# A nanobody against the helical face of an anti-sigma factor antagonist

The surface covered by this nanobody, on an anti-sigma factor antagonist from Planctomycetia, was mostly helical, mixing aliphatic side chains with small polar and basic ones. All structures and changes in binding described here were predicted by computation, and none was checked by measurement.

Target sequence: MSSYQHFEVSESGDVSIVNFKSDRIMEADMIDELGGELIQLADTDTSKVLLDFSNIAFLSSAALSRLIVMHKHCLANTVSLKLSGMTSDIEKVFTVTRLNTLFDIHAEQAGALASF

Starting nanobody: QVQLVESGGGVVQTGDSLMLSCTVSGHTFSILAMGWFRQTPRKQREFVAAINTVFDSTIYGNSVKGRFTVSRDNAKNMVYLRMNSLKPEDTAVYFCAVDDNLLDDPSDPNEYSYWGQGTQVTVSS

Co-folded model of the target and the binder:
């Protein structure tokens, strides 16, 4: 039984879906712990991970850095990583940083799930 | 222990080129930012160049733009500074620095968490 402090994991078929518990990911200790938990998830038996951003109102640059680290880890370990459900404000954060070109981002969870 | 080791410094003449190297070892994190700074005894540490490891985006200090090039080798955890058309005013101790975050302002030395001990570059007239 996997138990994470900063998110819940649900399953849709063989996809592990991450639902964040907080709407704001900005404090340093939280970000370090969250980053470690994301890597821990990617090191399990899962090969498909979907991060659901529908609850997220704010991401700091340090949080974005941890997502980049997760992306690199997933590539190295053949884990398919997709993101979905961003508000327009969160989408702007990814666009201005050019991270929208790095991540596989989908408007809605259903579309992301279908694309695995 | 995280270690940054600069090499390639020395004494050269005006107009010469040098390449500095910085090797990063002992880290358990992904490096997302790499930078070069320089300092003379009476001045604040001056920004020289930076590169991020996600997009290889570079920025340069105004005094070195067009003459210096920053680059990296991810496989070897190295960052380089190629210095062309060196001038006496380039004389300084050169420091490499890295961080595990993308930086809001790569020219701000306070944003970098890890620093080397520096290598001396002296440019004679």

Residues are numbered sequentially along each chain, without an antibody numbering scheme. Initially, the nanobody's Leu32 (CDR1) rested on target Ser65, while Val54 and Phe55 (CDR2) lay against Ile68 and the Arg98–Leu99 stretch, respectively. CDR3 residues Asp100, Asn101 and Leu102 hydrogen-bonded to target Arg66 or Ser65. Each step altered the incumbent, the best design up to that point.

## Step 1: S30A/I31P/L32G

The S30A/I31P/L32G variant's predicted binding fell far short of the incumbent's, and it was discarded. In CDR1, Ser30 had grazed target Val69, Ile31 had lacked a steady contact, and Leu32 had rested on Ser65. The variant could not be placed reliably. Lost leucine packing or a backbone disturbed by proline and glycine might have been responsible.

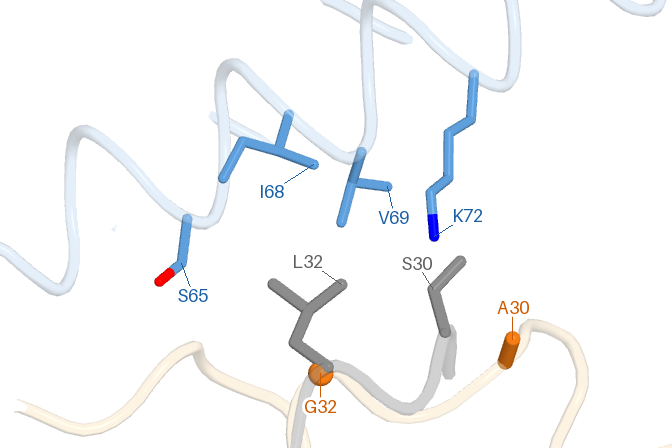
L32G and S30A, overlaid on the earlier pose, are shown with target Ser65, Ile68, Val69 and Lys72 (old side chains gray, new ones orange, target residues blue). Throughout, dashed lines are the polar contacts of just the one model drawn; the description keeps to bonds found in a majority of the models.

## Step 2: S30G

With S30G in place, predicted binding was about the same, so the incumbent stayed. Serine had brushed target Val69, and glycine only skimmed Arg66 and Val69, while neighboring Phe29 settled against target Lys72 and His73. The serine side chain apparently contributed little.

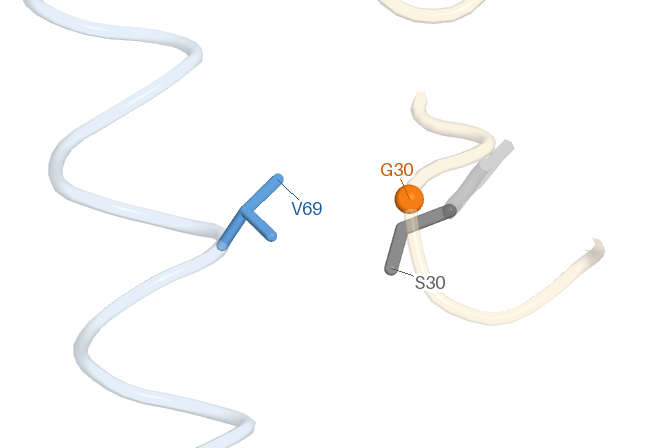
S30G is shown with target Val69.

## Step 3: I31Y/F55Y/S57Y

Once I31Y/F55Y/S57Y was made, the modelled interaction was severely undermined, and the variant was dropped. Ile31 had made no lasting contact; in CDR2, Phe55 had lain against target Arg98 and Leu99, and Ser57 had just reached Arg98. No dependable pose emerged. The tyrosines may have added too much bulk or buried a hydroxyl, but none could be blamed individually.

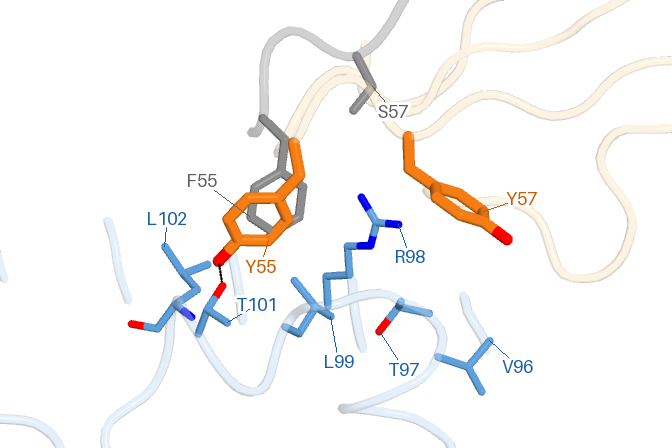
F55Y and S57Y are shown with the target segment around Arg98 and Leu99.

## Step 4: F29M/I31V/L103F

F29M/I31V/L103F gave a predicted improvement and became the incumbent. None of the replaced residues had touched the target steadily. In CDR1, Met29 now packed against target Lys72, and the backbones of both Met29 and Val31 hydrogen-bonded to it. In CDR3, Phe103 spread across target Ser61, Leu64, Ile68, Thr97 and Leu99, a largely nonpolar patch suited to a broad ring. Some contacts elsewhere shifted, and this step alone could not apportion the credit.

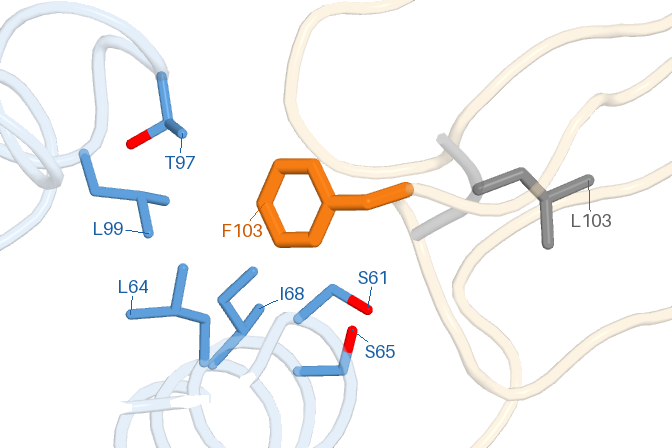
L103F is shown with target Ser61, Leu64, Ser65, Ile68, Thr97 and Leu99.

## Step 5: S30Y

The S30Y variant was predicted to outperform the incumbent and replaced it. Where serine had only brushed target Arg66 and Val69, tyrosine packed against Val69. The nanobody's Met29 also moved onto Val69, giving up its contacts with Lys72. Covering the valine with a ring and a methionine plausibly outweighed that loss.

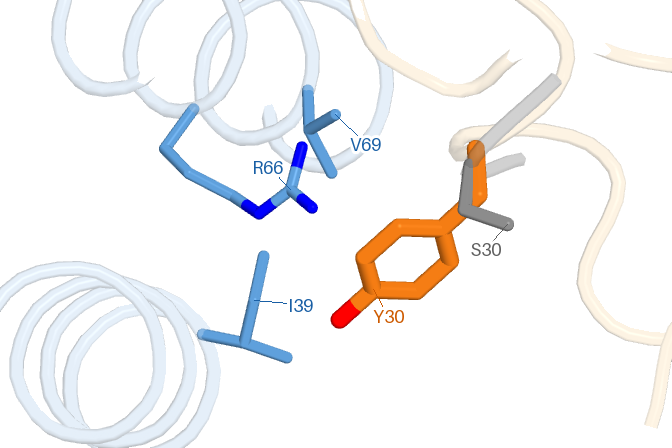
S30Y is shown with target Ile39, Arg66 and Val69.

## Step 6: Y30W/F55H/D100F

With Y30W/F55H/D100F in place, computed binding was much weaker, and the incumbent was kept. Tyr30 had covered target Val69, Phe55 had leaned on Arg98, and Asp100 had held Arg66 through packing, a backbone hydrogen bond and a salt bridge. The variant's placement was uncertain. Removing the charge opposite Arg66 was one plausible cause, though either ring exchange could have contributed.

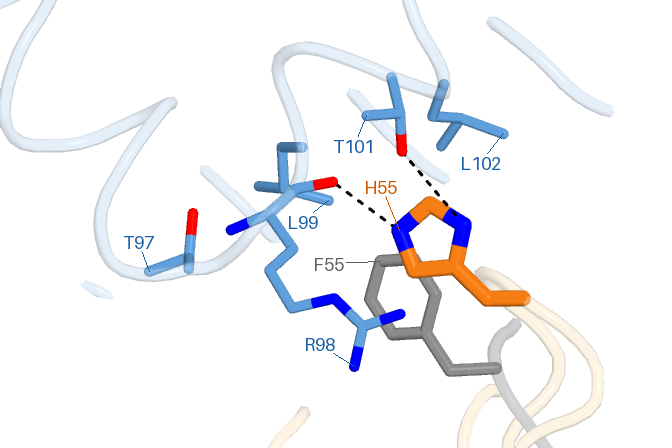
F55H is shown with target Thr97, Arg98, Leu99, Thr101 and Leu102.

## Step 7: M29K/V31I/F103R

Once M29K/V31I/F103R was made, the predicted interaction was greatly weakened, and the variant was set aside. Met29's packing on target Val69 gave way to a glancing contact between Lys29 and His73. Ile31 lacked Val31's backbone bond to Lys72, and Arg103 held none of the patch that phenylalanine had covered. A new hydrogen bond from the nanobody's Thr53 to Lys72 did not compensate. Positive charges probably suited these nonpolar sites on a basic face poorly.

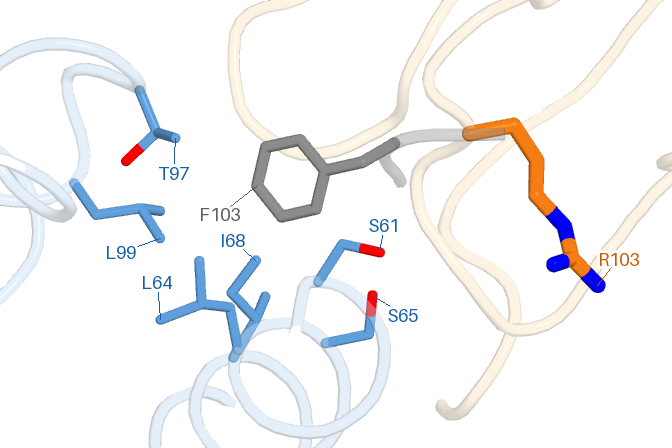
F103R is shown with target Ser61, Leu64, Ser65, Ile68, Thr97 and Leu99.

## Step 8: S57D

S57D yielded a better predicted binder and was carried forward. Ser57 in CDR2 had scarcely reached target Arg98, whereas aspartate formed a salt bridge with it. The nanobody's Thr53 also gained a hydrogen bond to target Lys72. A small carboxylate beside an arginine offered a likely explanation, since it added charge complementarity with little extra bulk.

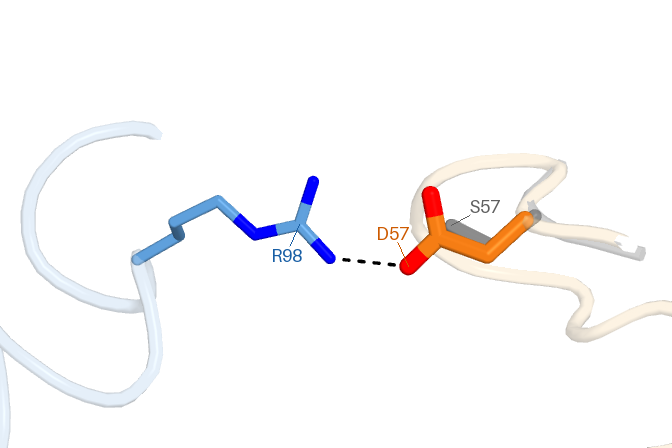
S57D is shown with target Arg98.

## Step 9: F103L

The F103L variant's predicted binding underperformed the incumbent's, so phenylalanine stayed. Leucine kept no steady hold on the patch around target Leu64, Ile68 and Thr97. CDR1 also rearranged: Tyr30 gained contacts with target Lys72 and His73, while Met29 left Val69 and Val31 lost its bond to Lys72. This reversion isolated one substitution from step 4 and suggested that hydrophobicity was insufficient without the ring's reach.

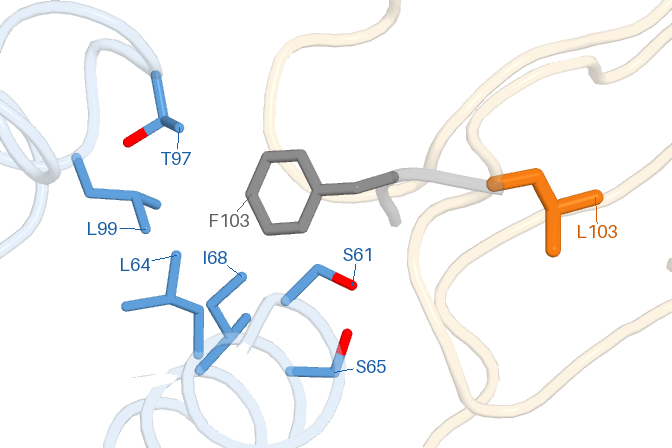
F103L is shown with target Ser61, Leu64, Ser65, Ile68, Thr97 and Leu99.

## Step 10: Y30I

With Y30I in place, modelled binding was far weaker, and tyrosine was retained. Isoleucine made no stable contact where the ring had covered target Val69. The nanobody shifted, losing the bonds from Val31 and Thr53 to Lys72 and the packing of its Leu102 on Ile68. Because serine and glycine had been tolerated earlier, the branched side chain may have distorted the loop as well as forfeiting the ring's contact.

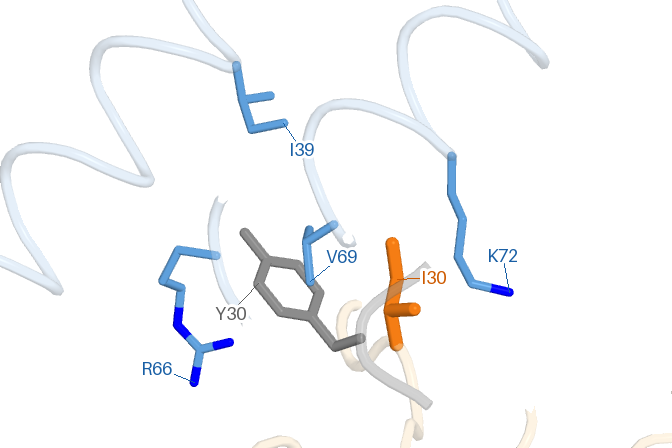
Y30I is shown with target Ile39, Arg66, Val69 and Lys72.

## Step 11: L32A

Once L32A was made, the computed interaction deteriorated sharply, and the incumbent stood. Leu32 had nestled against target Ser65, Ile68 and Val69, none of which alanine held steadily. In CDR3, Asp100 also lost its backbone bond and salt bridge to target Arg66. The leucine therefore seemed both to fill space and to support nearby polar contacts.

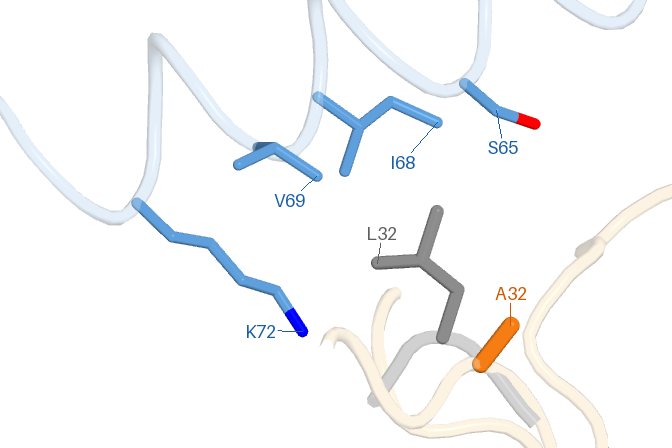
L32A is shown with target Ser65, Ile68, Val69 and Lys72.

## Step 12: L32F

L32F produced a badly impaired binder in the prediction and was not kept. Phenylalanine touched the same target residues as leucine, Ser65, Ile68 and Val69, yet Asp100 again lost its bonds to Arg66, and Thr53 its bond to Lys72. The ring may have wedged the surfaces apart. Together with alanine, it pointed to a site with narrow limits on size and shape.

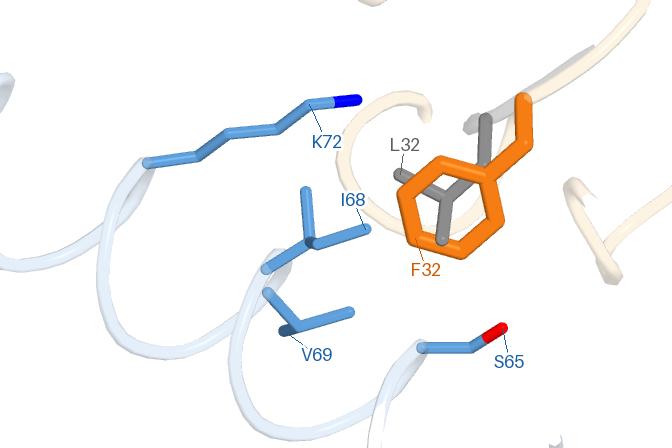
L32F is shown with target Ser65, Ile68, Val69 and Lys72.

## Step 13: D104N/P106R/Y112W

The D104N/P106R/Y112W variant surpassed the incumbent in predicted binding and took its place. None of these CDR3 positions contacted the target steadily before or after. Elsewhere, Met29 reached target Ile39, and Asn101 packed against and hydrogen-bonded to Ser61. Thr53's bond to Lys72, Asp100's backbone bond to Arg66 and Phe103's contact with Leu99 disappeared. The contacts did not clearly explain the gain, which may have reflected a reshaped loop.

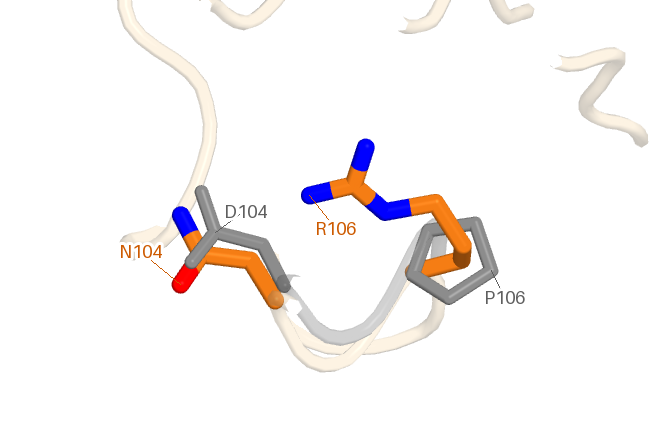
D104N and P106R are shown, with no target residue close enough to be drawn.

## Step 14: L102M

With L102M in place, expected binding was essentially unchanged, so leucine remained. Methionine at this CDR3 position preserved both the backbone hydrogen bond to target Ser65 and the packing on Ile68. Phe103 gained contact with Ile68, while Met29 lost Val69. Similar nonpolar side chains appeared interchangeable here, consistent with a polar contact made by the backbone.

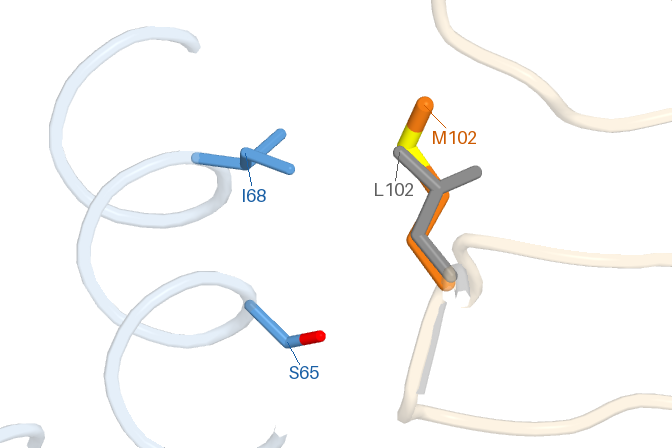
L102M is shown with target Ser65 and Ile68.

## Step 15: F103W

Once F103W was made, the predicted interaction was preserved at about the incumbent's level, and the substitution was not adopted. Tryptophan kept phenylalanine's contacts with target Ser61, Leu64 and Thr97 and added Ile68 and Leu99. However, Asn101 lost a hydrogen bond to Ser65, and the nanobody's Leu102 left Ile68. The larger ring seemed to gain contact at its neighbors' expense.

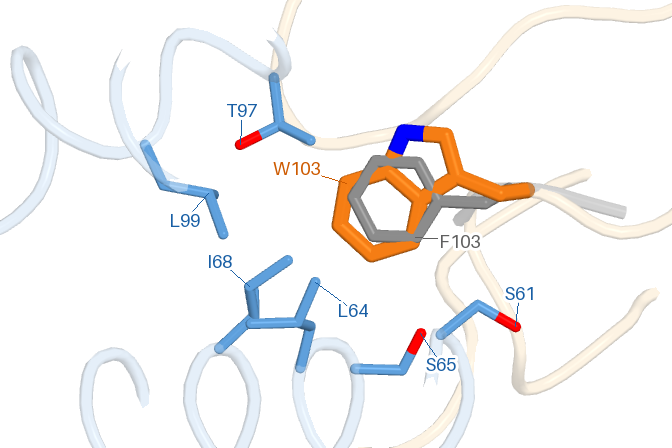
F103W is shown with target Ser61, Leu64, Ser65, Ile68, Thr97 and Leu99.

## The resulting design

The best design came from step 13 and carried F29M/S30Y/I31V/S57D/L103F/D104N/P106R/Y112W. Its interface was modelled with confidence, and its predicted binding far exceeded that of the starting nanobody.

Final sequence: QVQLVESGGGVVQTGDSLMLSCTVSGHTMYVLAMGWFRQTPRKQREFVAAINTVFDDTIYGNSVKGRFTVSRDNAKNMVYLRMNSLKPEDTAVYFCAVDDNLFNDRSDPNEWSYWGQGTQVTVSS

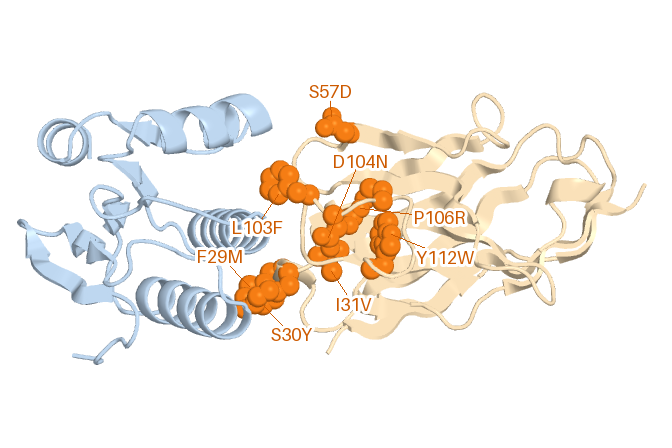
The final complex is shown with the target pale blue, the nanobody pale orange and side chains that differ from the start as orange spheres.

## What the target asked of a binder

The predictions favored closely fitted nonpolar side chains on the helical face, with acidic partners for its arginines. On the nanobody, that meant leucine at 32 against target Ser65 and Ile68, tyrosine at 30 over Val69, and phenylalanine or tryptophan at 103 on the patch around Leu64 and Thr97. Leucine or methionine served at 102. Aspartate at 57 paired with target Arg98, and Asp100 with Arg66.

Met29, Val31, Val54, Phe55 and Asn101 completed the nanobody's interface, although none was tested alone. The predictions disfavored alanine or phenylalanine at 32, isoleucine at 30 and leucine at 103. On the weaker evidence of combined substitutions, they also argued against positive charges at 29 and 103, crowding CDR2 with tyrosines, and removing the carboxylate at 100.